Designing an antibody Fv against a DUF6916 domain-containing protein

The target is a DUF6916 domain-containing protein: MELLTLQNFAGCVGQAFDLSLGESTVPLTLAEASPGTTQILPGMRRAPFSLVFRSSSAIVLPQQIYRLRNASLGALEIFLVPVARDKQGIVYQAVFN

The starting antibody Fv is: VH: QVQLQQSGSEMARPGASVKLPCKASGDSLDDFTIHWVKQRHGHGPEWIGNIYPGFDLANYAEKFKNKVTLTVDRSSRTVYMHLSRLTSEDSAVYYCTRDDFFGSMAYWGQGTSLTVSS VL: DILMTQTPLSLPVSLGDQASISCRSSQNRIVANQPNLLEWYLQRPGQSPKLLIYKASNRASGVPDRFSGSGSGTDFTLKISRVEAEDLGIYYCFQFGYRPYTFGGGTKLEIK

All structures and outcomes here are computed predictions, not laboratory measurements.

The first trial is L:I30V, which shortens a CDR-L1 isoleucine that grazes M1 and E77. (H: and L: mark the binder's heavy and light chains, each numbered sequentially; target residues have no prefix.) From what the model says, binding likely matches that of the template, the best design so far. Valine keeps only the faint E77 contact.

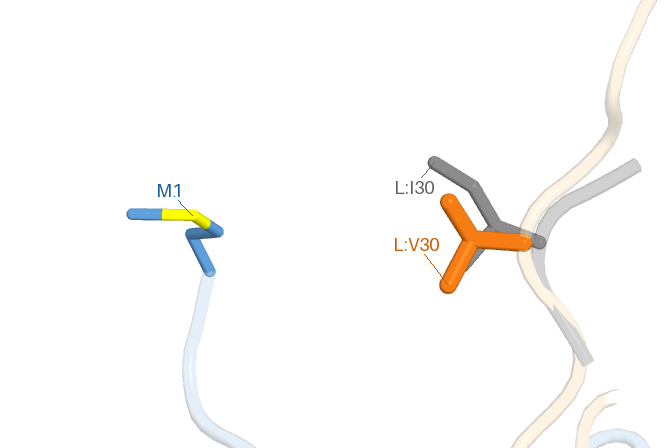
L:I30V near M1, with the old side chain gray, the new one orange and target residues blue. Only one of the repeated predictions is pictured each time, with dashes for its possible hydrogen bonds; the discussion ignores those that don't recur across predictions.

L:I30L puts leucine in place of the same isoleucine. Compared with the template, it produces equivalent predicted binding. Leucine just brushes R45 and E77, suggesting a position too peripheral to distinguish similar side chains.

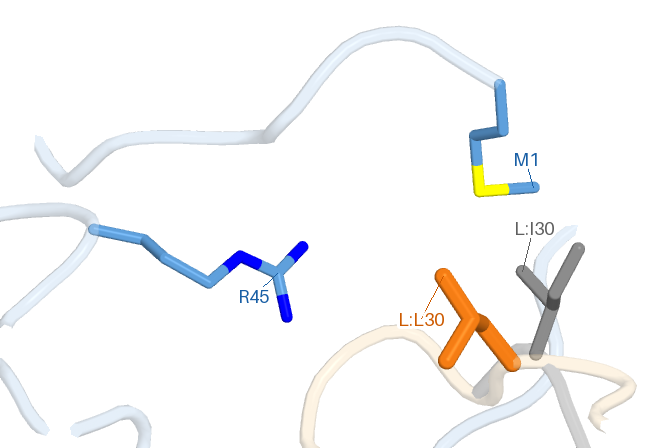
L:I30L with M1 and R45.

Next is H:Y52Q/H:D99T/L:A32L. H:Y52 rests on P62 and hydrogen-bonds to Q64, H:D99 grazes P62, and L:A32 meets F96 while its backbone hydrogen-bonds to R46 and E77. Our model estimates that the combination greatly diminishes binding. The variant cannot be placed reliably, so contacts offer no explanation.

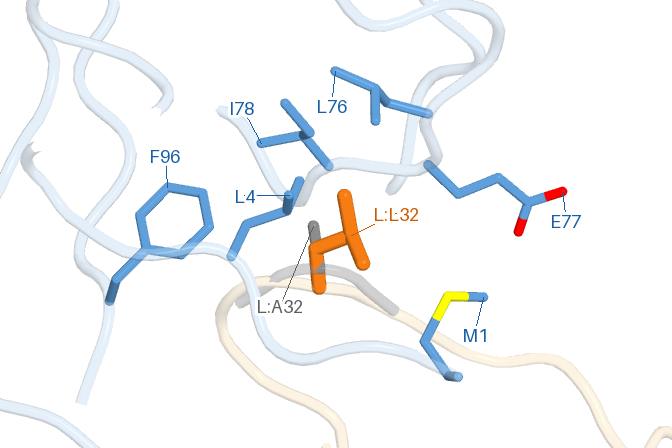
L:A32L amid L4, L76, I78 and F96.

H:G54S/H:L57I/L:R99T changes a CDR-H2 glycine skimming I59, a nearby leucine lying against L21 and G22, and a CDR-L3 arginine brushing Q64. The binder bearing these mutations is predicted to underperform the template. Its pose is uncertain, and no single mutation can be blamed.

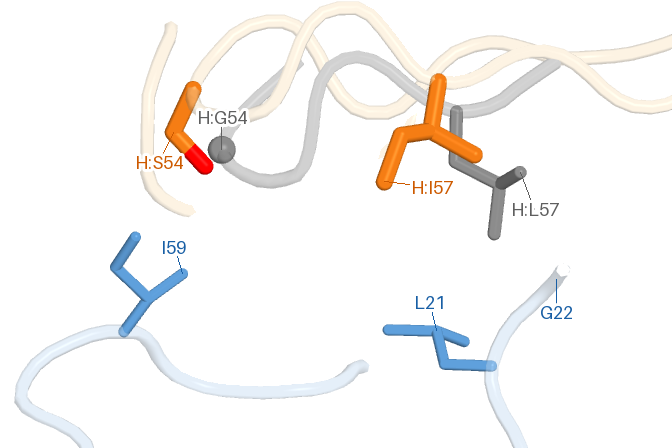
H:L57I and H:G54S laid onto the template's pose, with L21, G22 and I59.

H:D99S/L:P35H replaces the CDR-H3 aspartate near P62 and a CDR-L1 proline resting on F79. This variant is predicted to bind far less avidly than the template. No dependable complex emerges to show why.

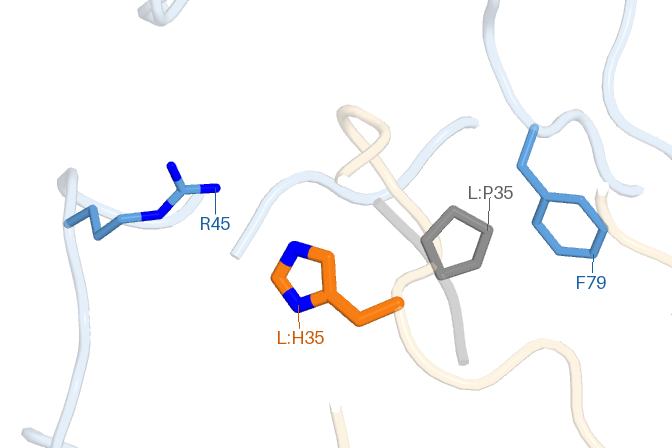
L:P35H laid onto the template's pose, with R45 and F79.

H:D99N/L:V31I neutralizes that aspartate and enlarges a CDR-L1 valine nestled against I65 and I78. In this variant, modelled binding is much weaker, again without a trustworthy pose. The steep drops so far all involve H:D99, but it never changes alone, so its role is unresolved.

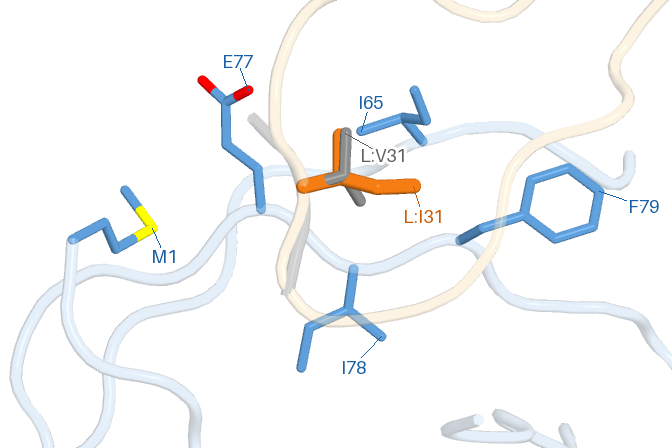
L:V31I with I65, E77 and I78.

L:L37F puts an aromatic ring where a CDR-L1 leucine contacts I65 and F79. From what the model says, it likely diminishes binding. The ring may be too bulky here, though the pose is too uncertain to tell.

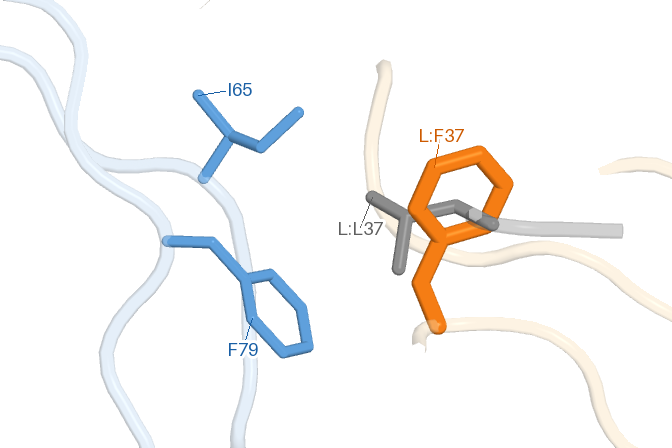
L:L37F with I65 and F79.

L:V31T/L:F96I makes the valine beside I65 and I78 more polar and changes a CDR-L3 phenylalanine with no consistent target contact. Compared with the template, the pair produces tighter predicted binding and becomes the new template. Threonine keeps I65 and trades I78 for E77, while L:I96 stays off the target. A hydroxyl may suit the acidic neighbor, but an indirect effect of L:F96I is also possible.

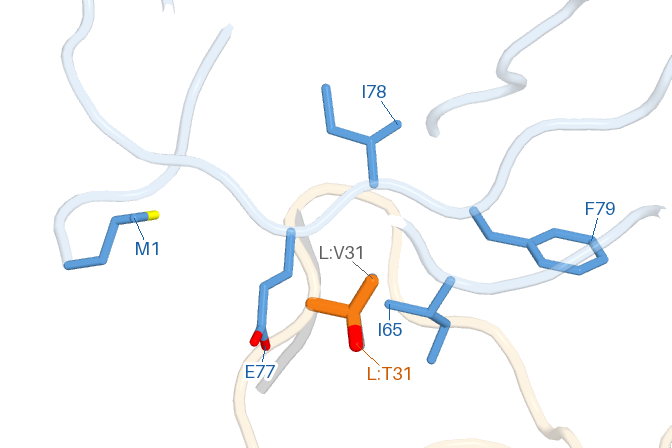
L:V31T with I65, E77 and I78.

H:G103N adds a side chain at a CDR-H3 position that makes no lasting contact. Our model estimates that it boosts binding, and it is carried forward. Asparagine reaches Q63 only lightly, which hardly explains the gain; replacing a flexible glycine might also steady the loop.

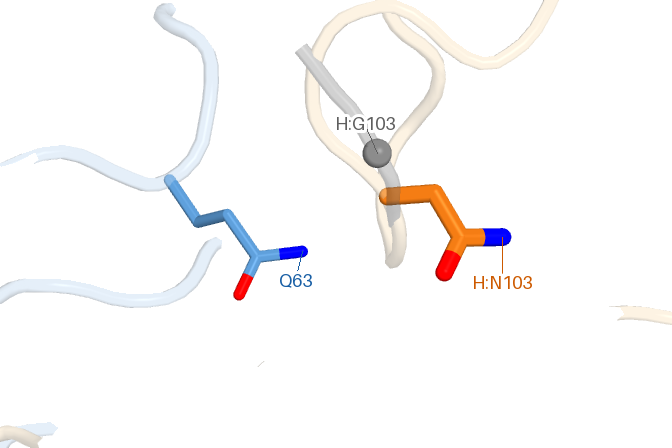
H:G103N with Q63.

H:Y52Q/H:D99T/L:A32L returns on the updated template, where the three old residues have their earlier contacts and H:Y52 also leans on L21. The binder bearing it is predicted to perform like the template, and is not kept. L:L32 adds hydrophobic contacts with L4, L76 and I78. However, H:Q52 merely grazes P62, H:T99 has no stable contact, and H:D31 loses its hold on V60 and its salt bridge to R85. Gains and losses may cancel, and the contrast with the earlier attempt shows how much the surrounding sequence matters.

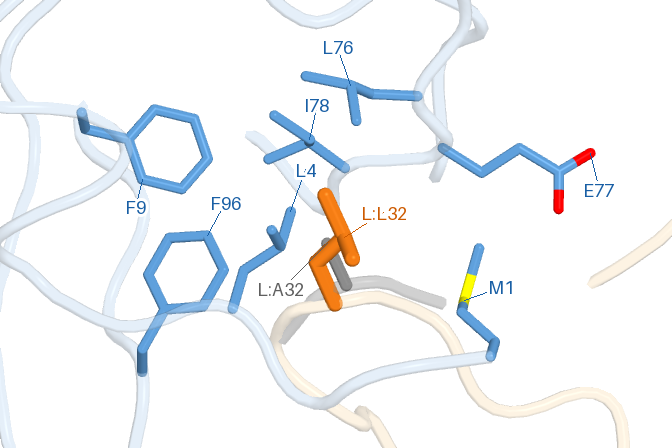
L:A32L with L4, F9, L76, I78 and F96.

L:P35V replaces the proline that now sits against both I65 and F79. The variant is expected to bind about as well as the template, which stays. Valine retains F79, so another compact nonpolar residue seems sufficient.

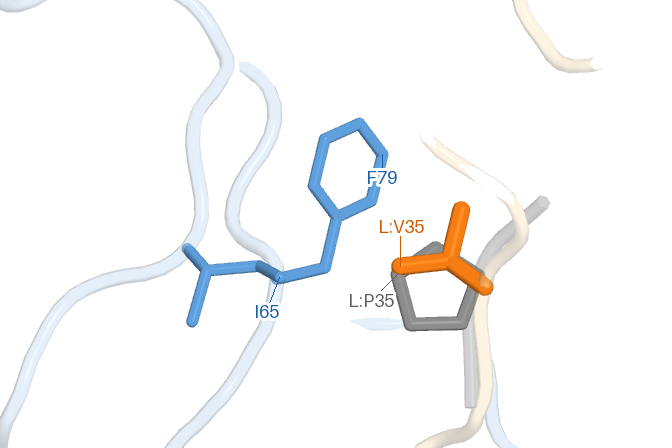
L:P35V with I65 and F79.

L:R99K swaps the arginine brushing Q64 for another positive residue. In this variant, computed binding is about as strong as before, and the template stands. Lysine brushes Q64 too, and a backbone hydrogen bond from H:F101 to Q63 disappears at no evident cost.

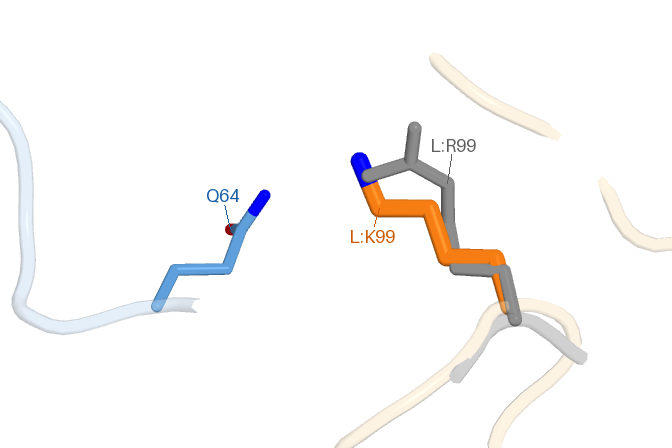
L:R99K with Q64.

H:S104P/L:T31V/L:Y98P alters a CDR-H3 serine without regular contacts, the threonine against I65 and E77, and a CDR-L3 tyrosine on I65. From what the model says, it likely diminishes binding. H:P104 stays off the target, L:V31 loses E77, and L:P98 scarcely reaches I65. L:P35 also leaves I65, and heavy-chain contacts shift around P62 and Q63. Thinner coverage of I65 or loop strain from the new prolines could be responsible.

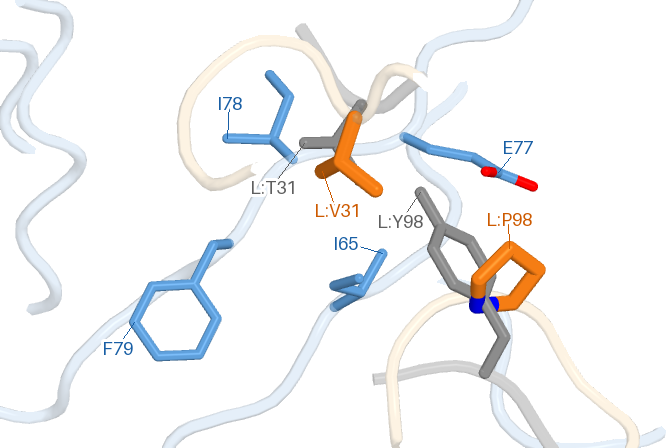
L:T31V and L:Y98P with I65 and E77.

L:A32L/L:P35V changes the alanine on F96 and the proline on I65 and F79. Compared with the template, it produces equivalent predicted binding and is set aside. Leucine again reaches L4, L76 and I78, and valine keeps both of the proline's partners. Meanwhile, H:L57 leaves G22 and contacts at P62 and Q63 rearrange. Covering more hydrophobic surface is apparently not enough.

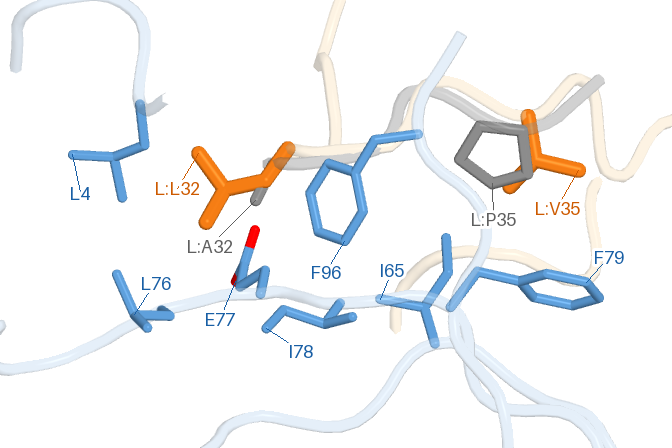
L:A32L and L:P35V with L4, I65, L76, F79 and F96.

L:A32Y gives that alanine's place beside F96 to a large aromatic residue. Our model estimates that it diminishes binding. Tyrosine contacts M1, L4, L76, E77 and F96 and keeps the R46 hydrogen bond, but the backbone pairing with E77 is gone, as is the H:F101 bond to Q63. Since alanine and leucine both preserve that pairing, the ring may push the loop out of position.

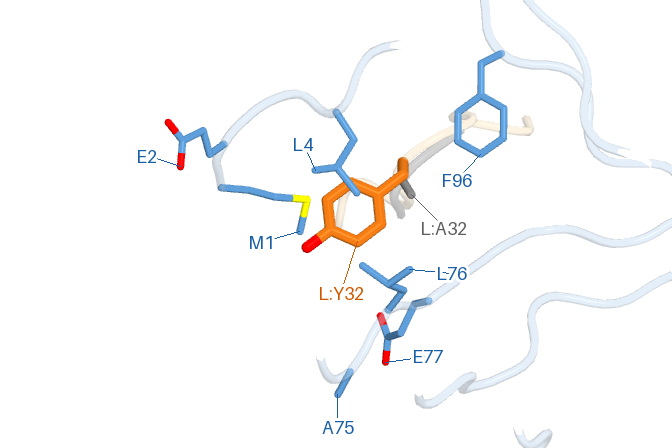
L:A32Y with M1, L4, L76, E77 and F96.

L:A32L/L:P35V/L:R99E revisits the alanine on F96 and the proline on I65 and F79, and reverses the charge beside Q64. The binder bearing it is predicted to outperform the template, and takes its place. Leucine and valine sit as they did when paired, so L:R99E makes the difference in this setting, although glutamate has no persistent target contact. Q64 gains a hydrogen bond with the L:I96 backbone and loses one with H:Y52, H:D99 takes over from H:Y52 on P62, and H:L57 moves from G22 to S24. The charge reversal may act indirectly, by changing how the loops settle.

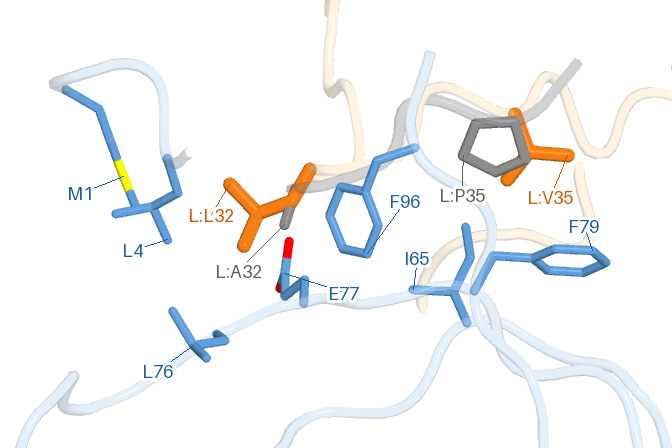
L:A32L and L:P35V with L4, I65, L76, F79 and F96.

H:F55T shrinks a CDR-H2 phenylalanine surrounded by L21, V26, I59 and L61. The variant is expected to bind less avidly than the template. Threonine reaches only I59, H:Y52 leaves L21, and H:D31 releases V60, though new contacts form at V60, P62 and P82. A small polar residue probably cannot cover this hydrophobic patch.

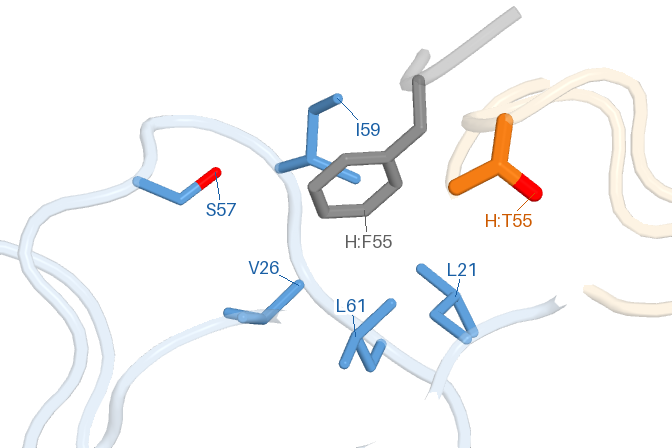
H:F55T with L21, V26, I59 and L61.

L:Y98W enlarges the aromatic residue resting on I65. In this variant, modelled binding is about as strong as in the template, so tyrosine stays. Tryptophan keeps I65, and both it and L:T31 gain E77, while H:L57 loses S24. Either ring seems adequate.

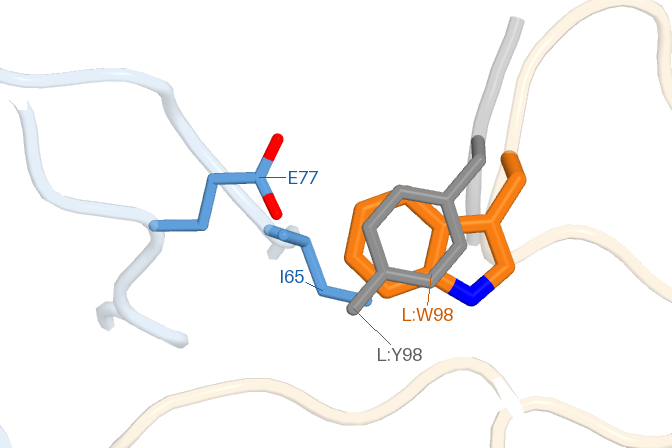
L:Y98W with I65 and E77.

The best design overall carries H:G103N/L:V31T/L:A32L/L:P35V/L:F96I/L:R99E. It is predicted to bind far better than the start, with moderate confidence in the interface: VH: QVQLQQSGSEMARPGASVKLPCKASGDSLDDFTIHWVKQRHGHGPEWIGNIYPGFDLANYAEKFKNKVTLTVDRSSRTVYMHLSRLTSEDSAVYYCTRDDFFNSMAYWGQGTSLTVSS VL: DILMTQTPLSLPVSLGDQASISCRSSQNRITLNQVNLLEWYLQRPGQSPKLLIYKASNRASGVPDRFSGSGSGTDFTLKISRVEAEDLGIYYCFQIGYEPYTFGGGTKLEIK

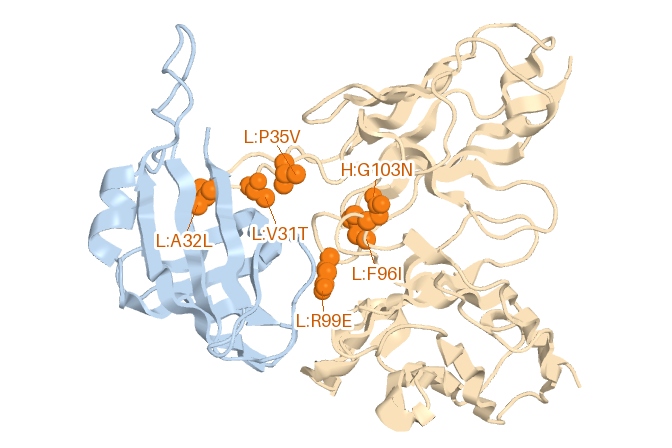
The final complex, with the target pale blue, the binder pale orange and the changed side chains as orange spheres.

The predictions favor a binder that covers two hydrophobic patches. One, around L21, V26, I59 and L61, suits a large nonpolar ring at H:F55, flanked by H:Y52 and H:L57. On the other, L:V35 and L:L37 supply aliphatic side chains for I65 and F79, with a small L:T31 and an aromatic L:Y98 also on I65. Beside F96, L:32 accepts alanine or leucine, which preserve the backbone bonds to R46 and E77.

Polar contacts complete the modelled interface. H:D31 pairs with R85 and L:R29 with E77, L:N33 hydrogen-bonds to the backbone of F79 and V95, L:K55 to Q63, and L:Y101 to Q64, although none of these is tested by mutation. The predictions also favor asparagine at H:103, glutamate at L:99 and the L:V31T/L:F96I pair. They argue against tyrosine at L:32, phenylalanine at L:37, threonine at H:55 and, less certainly, new prolines in the CDR3 loops.